Tuning a minibinder against a DUF2249 protein

The surface this binder covers, on a DUF2249 domain-containing protein from Pseudomonadota, is part loop and part helix. Neighboring prolines sit in a loop, while the helices present methionines, valines and leucine alongside a charged stretch of glutamates and arginine.

The target sequence is: MMNKPNQTPPAPATLDGDGCWQLDLRGLAPPQPMVTILRHLEEHAADGRALVVRLERDPVMLYPELAERGWEARPLDGEAGEVRLRLQRA

The starting binder, 88 residues long, is: MTIEERLDKLIKIFEKEGQKMGVKKAKKLKANVGILEKMTEEEALYYIAYTIVVLAGPGAKKLLKEPKVKKEVEEILNGNPAFEVFLN

Folding the sequences together gives this model.
């Protein structure tokens, strides 16, 4: 029986029509939303694109790690029970 | 053992070994211990394991793979399996 800090793999990030990455992380248990976000930023650091994430809760532990990497988060309007953030280079 | 006591022990290990980024990251977690205490112990230990193995960089990861250090940290993290998963 495998340890379950990684549950179902997240859906892959996709590019939207505005050239921003989109990533839906709802349904993932902590710390997987943060792991997935930081991995994405590392893998795509050079492309200069923003990342829009959908989450089930405010990712409080993420914000200091974003700041260290030169990223910022801006809240977006989301559906009920959703936290939606736009992450971009600061 | 409380989350704060666990973090104090981790800080001492990194300080003893001169692992500056491990110290920095463990102290940052301690500064946020109030947030960690509001989640389940299992979730808090997952964040701690991720932080010290992955976010603290390759030097910390190499240190944590040494058998005596690995065993000591496994005990500090209450045998939480995320530690082994992130080491690989």
């Amino acid at each position: 029986m495998m340890n379950k800090p990684n549950q179902t793999p997240p859906a892959p990030a996709t590019l939207d029509g505005d050239g921003c990455w989109q990533l839906d992380l709802r349904g993932l248990a902590p710390p997987q939303p943060m792991v997935t976000i930081l991995r994405h930023l590392e893998e795509h650091a050079a492309d200069g694109r923003a990342l829009v994430v959908r989450l089930e809760r405010d990712p409080v532990m993420l914000y200091p790690e974003l700041a260290e990497r030169g990223w910022e988060a801006r809240p977006l309007d989301g559906e009920a029970g959703e936290v939606r953030l736009r992450l971009q280079r600061a | 053992m409380t989350i704060e006591e666990r973090l104090d022990k981790l800080i001492k290990i990194f300080e003893k070994e001169g692992q500056k980024m491990g110290v920095k990251k463990a102290k940052k977690l301690k500064a946020n211990v109030g947030i960690l205490e509001k989640m389940t112990e299992e979730e808090a230990l997952y964040y701690i394991a991720y932080t010290i193995v992955v976010l603290a960089g390759p030097g910390a990861k190499k240190l944590l793979k040494e058998p005596k250090v690995k065993k000591e940290v496994e005990e500090i993290l209450n045998g939480n399996p995320a530690f082994e998963v992130f080491l690989n």

Every structure and outcome here is computed, so better and worse reflect predicted interface scores rather than measured affinities. Each design edits the parent, meaning the best design so far, and its edits carry forward only if it becomes the new parent.

Problem: What does Ile35Glu do in the binder's second helix?

Solution: Predicted affinity is far higher, and this design becomes the parent. Glutamate lies against the target's Val60 and Met61, just as isoleucine does. Elsewhere, binder Met39 gains contact with target Pro30, while binder Lys28 loses its salt bridge to target Glu68 and binder Leu55 leaves target Leu38. These shifts do not readily explain so large a gain.

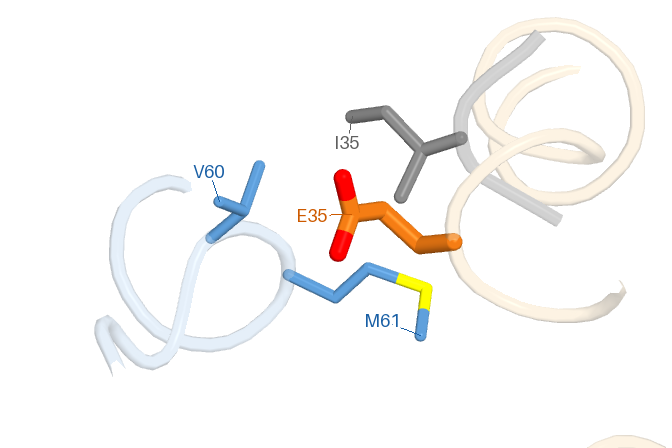
Ile35Glu beside target Val60 and Met61, with the old side chain gray, the new one orange and target residues blue. In every panel, a dashed line is a polar contact in that particular model; the text counts only contacts that most of the models share.

Problem: How does Phe86Tyr, in the sixth helix, compare?

Solution: It is superior by the score and carries forward. Phenylalanine has no steady contact with the target, whereas tyrosine grazes its Pro31, Gln32 and Val35. The added hydroxyl may offer a little useful reach.

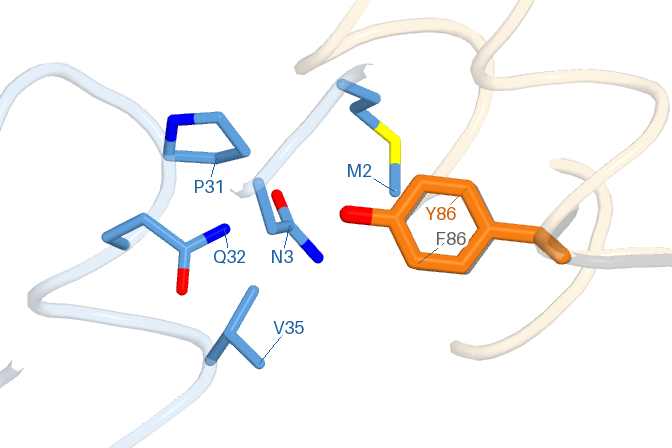
Phe86Tyr with target residues including Pro31, Gln32 and Val35.

Problem: What happens with Leu55Tyr in the third helix?

Solution: Predicted affinity is far lower. The parent's leucine rests against target Glu65, but with tyrosine the binder cannot be placed reliably on the target. The larger ring may fit poorly, though there are no trustworthy new contacts to check.

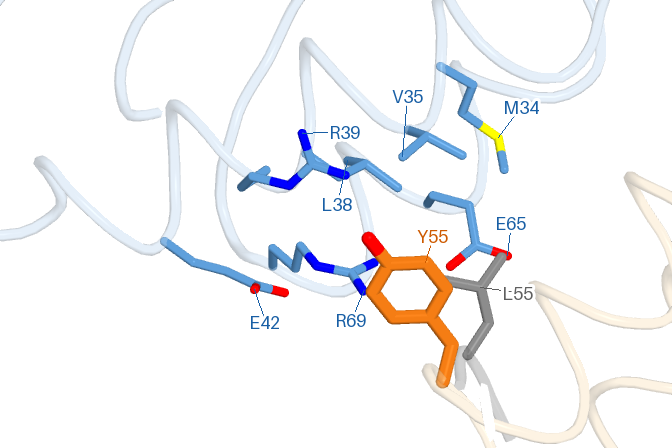
Leu55Tyr amid target Met34, Leu38, Glu65 and Arg69.

Problem: How does the charge reversal Glu43Lys fare in the same helix?

Solution: The design is far inferior by the score. Glutamate sits against target Pro30, while the lysine version yields no dependable binding arrangement. A positive charge may be unwelcome here, although the proline contact alone does not say why.

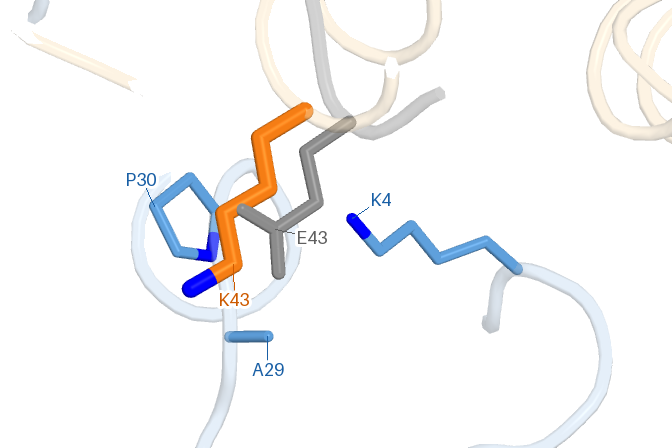
Glu43Lys near target Lys4, Ala29 and Pro30.

Problem: Does Ala82Arg in the sixth helix make a difference?

Solution: The score is essentially unchanged, so alanine stays. It has no steady target contact in the parent, and the much longer arginine only brushes target Gln7, apparently too lightly to matter.

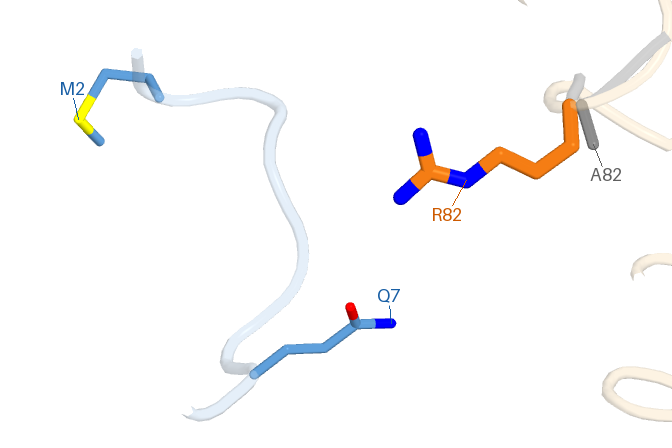
Ala82Arg with target Met2 and Gln7.

Problem: What comes of Leu55Ala, which shortens the side chain?

Solution: Predicted affinity falls sharply. Where leucine nestles against target Glu65, alanine only just reaches that residue and Arg69. Even charged side chains have carbon stems that offer a packing surface, and alanine is probably too short to use them.

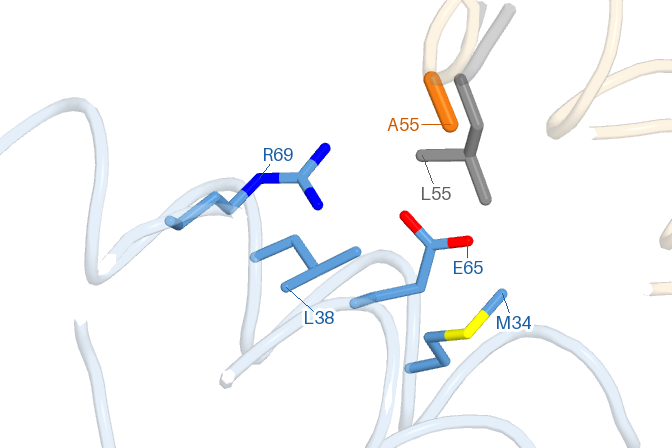
Leu55Ala alongside target Met34, Leu38, Glu65 and Arg69.

Problem: What about Glu43Ile, trading a charge for a branched hydrocarbon?

Solution: It is inferior by the score. Isoleucine keeps the contact with target Pro30, but its neighbors rearrange. Binder Asn32 and Glu35 lose target Met61, binder Met39 moves from target Pro30 to Met61, and binder Leu55 regains target Leu38. Glutamate may help position the binder in a way that merely touching the proline cannot.

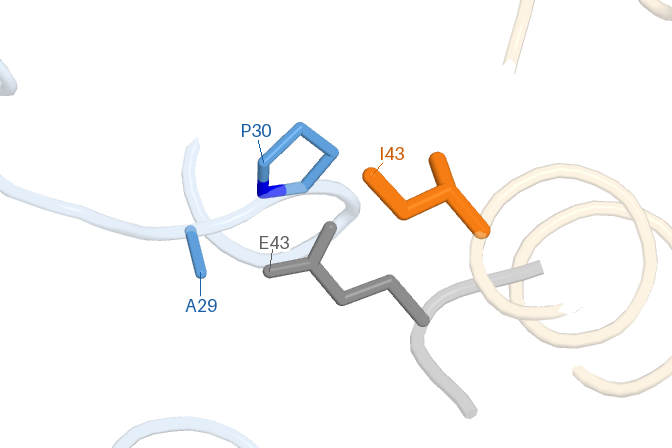
Glu43Ile next to target Ala29 and Pro30.

Problem: How does Lys38His + Tyr50Ile, spanning the second and third helices, perform?

Solution: Predicted affinity is much lower. Histidine gives up lysine's faint contact with target Arg57. Isoleucine keeps tyrosine's target partners, Met34 and Val35, and adds Pro31. Other contacts appear, including a salt bridge from binder Glu43 to target Arg57, but binder Lys24 loses its bridge to target Glu68, and binder Asn32 and Glu35 lose target Met61. Those losses may outweigh the gains, and neither edit can be blamed alone.

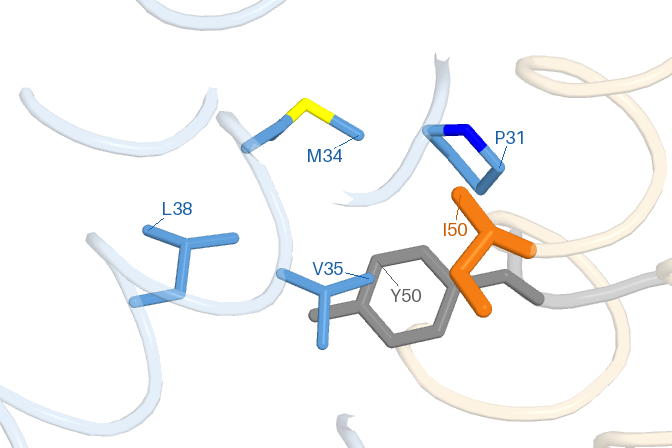
Tyr50Ile with target Pro31, Met34, Val35 and Leu38.

Problem: Does Lys28Arg, which keeps a positive charge on the second helix, change anything?

Solution: The design is superior by the score and becomes the parent. Lysine only skims target Pro64, whereas arginine settles against it and forms salt bridges with target Glu65 and Glu68. Its longer reach and broad guanidinium group plausibly suit this acidic patch.

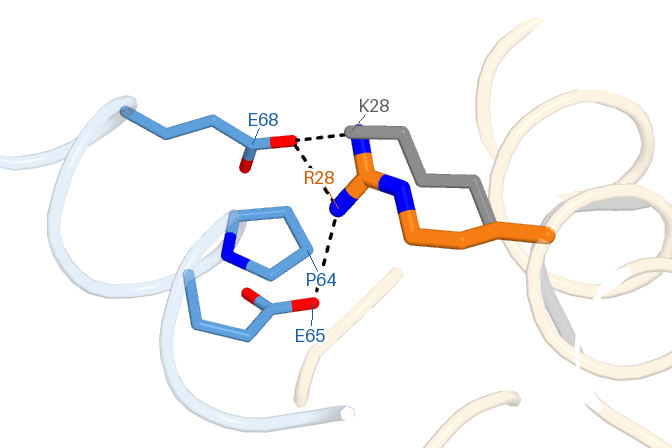
Lys28Arg with target Pro64, Glu65 and Glu68.

Problem: What is the effect of Tyr50Asp?

Solution: Predicted affinity is far lower. In this parent the tyrosine covers target Pro31, Met34 and Val35, while aspartate retains only Val35. A short, charged side chain likely leaves this nonpolar patch poorly covered and pays a price for shedding water.

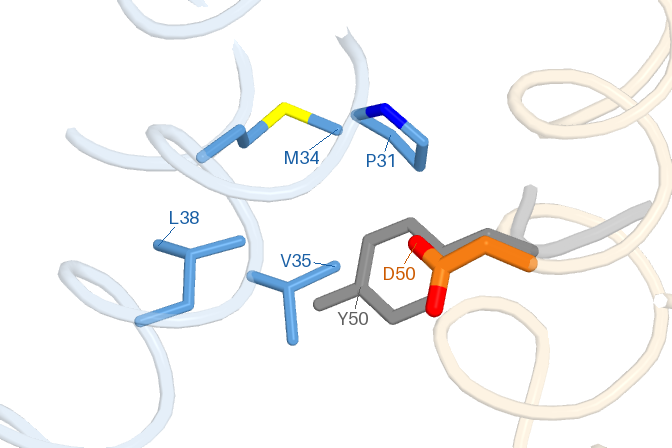
Tyr50Asp beside target Pro31, Met34, Val35 and Leu38.

Problem: Where does Tyr50Phe + Leu55Pro land?

Solution: It is inferior to the parent by the score. Phenylalanine keeps target Met34 and Val35 and trades Pro31 for Leu38, while proline, like leucine, contacts target Glu65. Proline lacks the backbone hydrogen used in helical hydrogen bonds and may disturb the third helix, but this design alone cannot separate the edits.

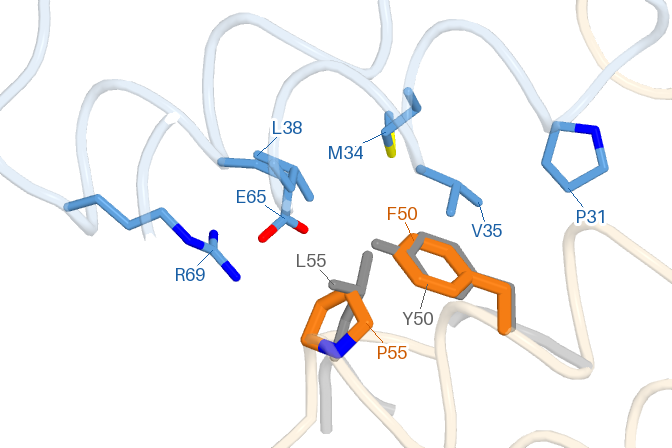
Tyr50Phe + Leu55Pro with target Pro31, Met34, Val35, Leu38 and Glu65.

Problem: How does the binder respond to Lys25Gly in its second helix?

Solution: Its predicted affinity is lower. Lysine forms salt bridges with target Glu65 and Glu68, and glycine offers no lasting contact in their place. Binder Tyr50 also slips off target Pro31. The lost charge pairing is a likely cause, and glycine's flexibility may loosen the helix too.

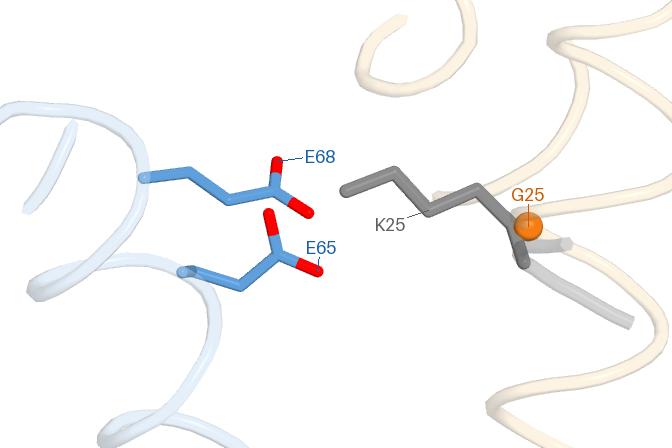
Lys25Gly opposite target Glu65 and Glu68.

Problem: What follows when Tyr46Phe removes a hydroxyl from the third helix?

Solution: The design is about level by the score, and the parent stands. Either ring lies against target Pro31, and phenylalanine also meets target Lys4. The hydroxyl seems to contribute little.

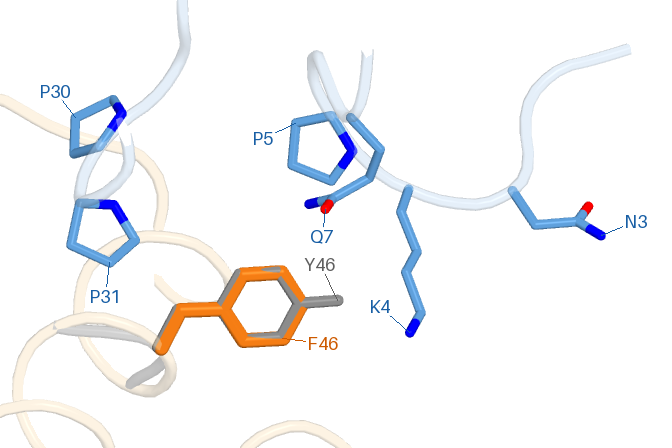
Tyr46Phe near target Lys4, Pro5, Pro30 and Pro31.

Problem: What does Leu55Pro do on its own?

Solution: It is far inferior by the score. Here proline loses leucine's contact with target Glu65 and finds no steady substitute, while binder Tyr50 shifts from target Pro31 to Leu38. Lost packing and a distorted helix may both contribute. The milder decline of Tyr50Phe + Leu55Pro, made from the same parent, suggests that proline drives that loss and phenylalanine partly cushions it.

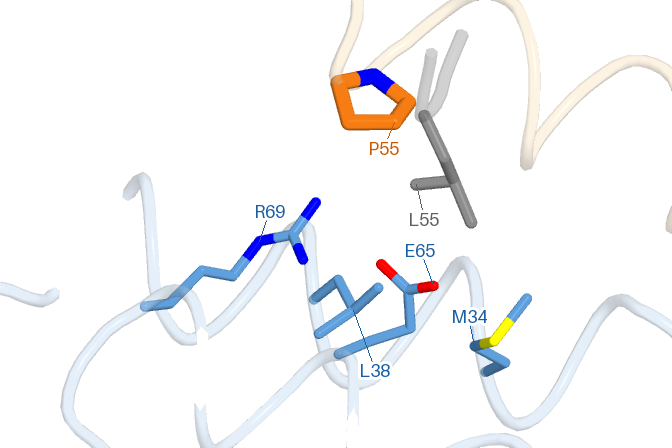
Leu55Pro among target Met34, Leu38, Glu65 and Arg69.

Problem: How does Lys24Leu in the second helix compare?

Solution: Predicted affinity is about the same, and the edit is not kept. Lysine's salt bridge to target Glu68 disappears, and leucine makes no steady target contact. The bridge may be dispensable because binder Lys25 and Arg28 already engage that glutamate.

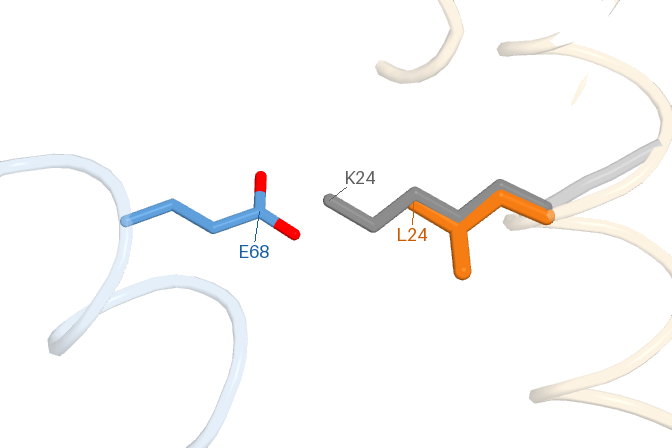
Lys24Leu and target Glu68.

Problem: What results from Tyr46Ala + Tyr86Leu, which replaces two aromatic rings?

Solution: Predicted affinity is higher, and both edits pass into the new parent. Alanine reduces the contact with target Pro31 to a light touch and also grazes target Met2. Leucine exchanges tyrosine's glancing contacts with target Pro31, Gln32 and Val35 for closer packing against Met2. Smaller side chains may make room for the target's N-terminal end, but the gain cannot be assigned to either edit.

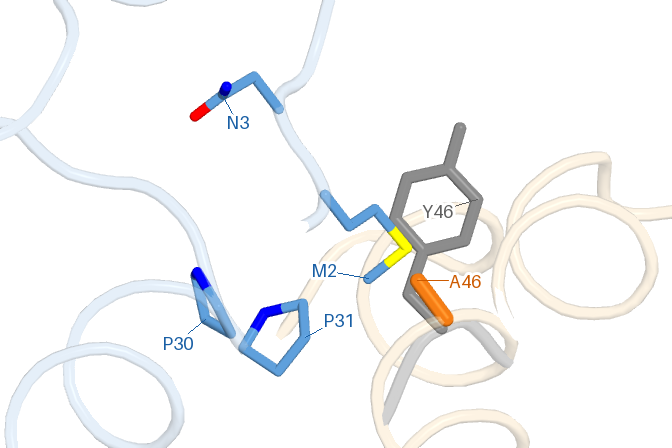
Tyr46Ala with target Met2, Asn3, Pro30 and Pro31.

Problem: How does Asn32Tyr + Tyr47Val fare, adding a ring to the second helix and removing one from the third?

Solution: It roughly ties by the score, so the parent remains. Tyrosine at 32 keeps asparagine's contact with target Met61 and adds Val60. Valine at 47 holds target Pro30 and Pro31 but loses Met34 and Met61. Binder Glu35 also leaves target Met61, and binder Ala82 leaves target Met2. Gains and losses may cancel, though neither edit is tested alone.

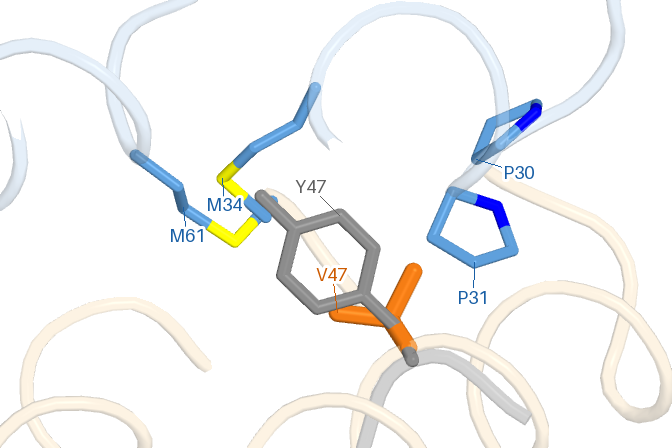
Tyr47Val beside target Pro30, Pro31, Met34 and Met61.

Problem: What does Leu55Phe bring?

Solution: Predicted affinity is far lower. Phenylalanine lies against target Met34 and Leu38 instead of Glu65. Meanwhile binder Glu43 loses target Ala29, and binder Ala82 and Leu86 lose target Met2. The ring finds nonpolar partners, but accommodating it may pull other parts of the interface out of place.

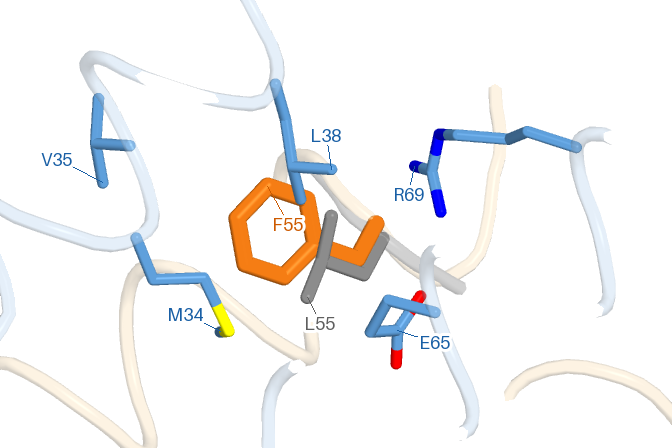
Leu55Phe with target Met34, Val35, Leu38, Glu65 and Arg69.

Problem: How does Leu86Trp compare with the parent?

Solution: The two are comparable by the score, and leucine stays. Tryptophan rests on target Val35 instead of Met2, and binder Ala82 also loses target Met2. One nonpolar contact appears to substitute for another.

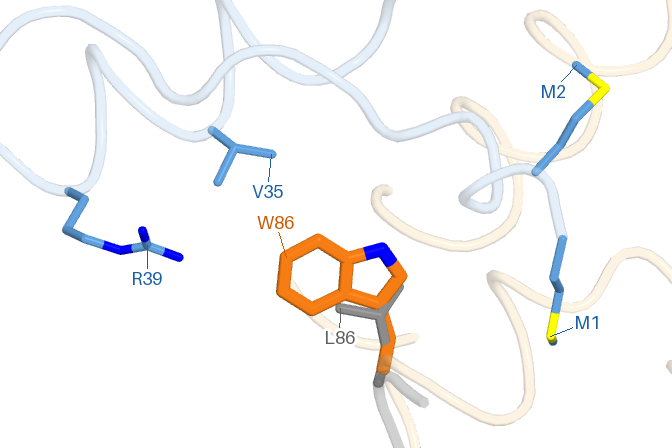
Leu86Trp near target Met1, Met2, Val35 and Arg39.

The best design overall carries Lys28Arg + Ile35Glu + Tyr46Ala + Phe86Leu relative to the start. It is far superior to the starting binder by the score, and its interface is predicted with confidence.

Its sequence is: MTIEERLDKLIKIFEKEGQKMGVKKAKRLKANVGELEKMTEEEALAYIAYTIVVLAGPGAKKLLKEPKVKKEVEEILNGNPAFEVLLN

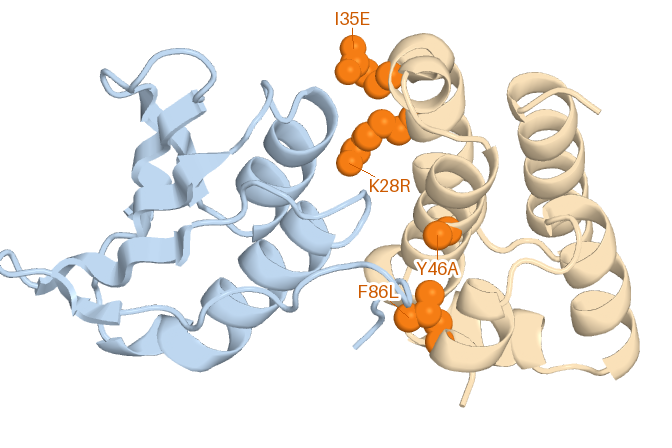
The whole final complex, with the target pale blue, the binder pale orange and the side chains that differ from the start as orange spheres.

So what does this target want from a binder? The predictions favor positive side chains facing its Glu65 and Glu68, with lysine at binder position 25 and arginine at 28, while the lysine at 24 is replaceable. They favor glutamate over isoleucine at binder position 35, beside target Val60 and Met61, for reasons the contacts leave unclear. At binder position 43 they favor glutamate over isoleucine and especially lysine. Its salt bridge to target Lys4 in the final model offers a possible reason.

Across the nonpolar surface, the best model places binder Tyr47 against target Pro30, Pro31, Met34 and Met61, although valine there is tolerated together with Asn32Tyr. Binder Tyr50 covers target Pro31 and Val35, and the predictions strongly favor that ring over aspartate. They also favor alanine at binder position 46 paired with a nonpolar side chain at 86, where leucine and tryptophan do about equally well.

Binder position 55 appears the most demanding, calling for leucine's moderate size against target Glu65. Alanine, proline, phenylalanine and tyrosine each lower predicted affinity sharply as single edits, and all are best avoided there.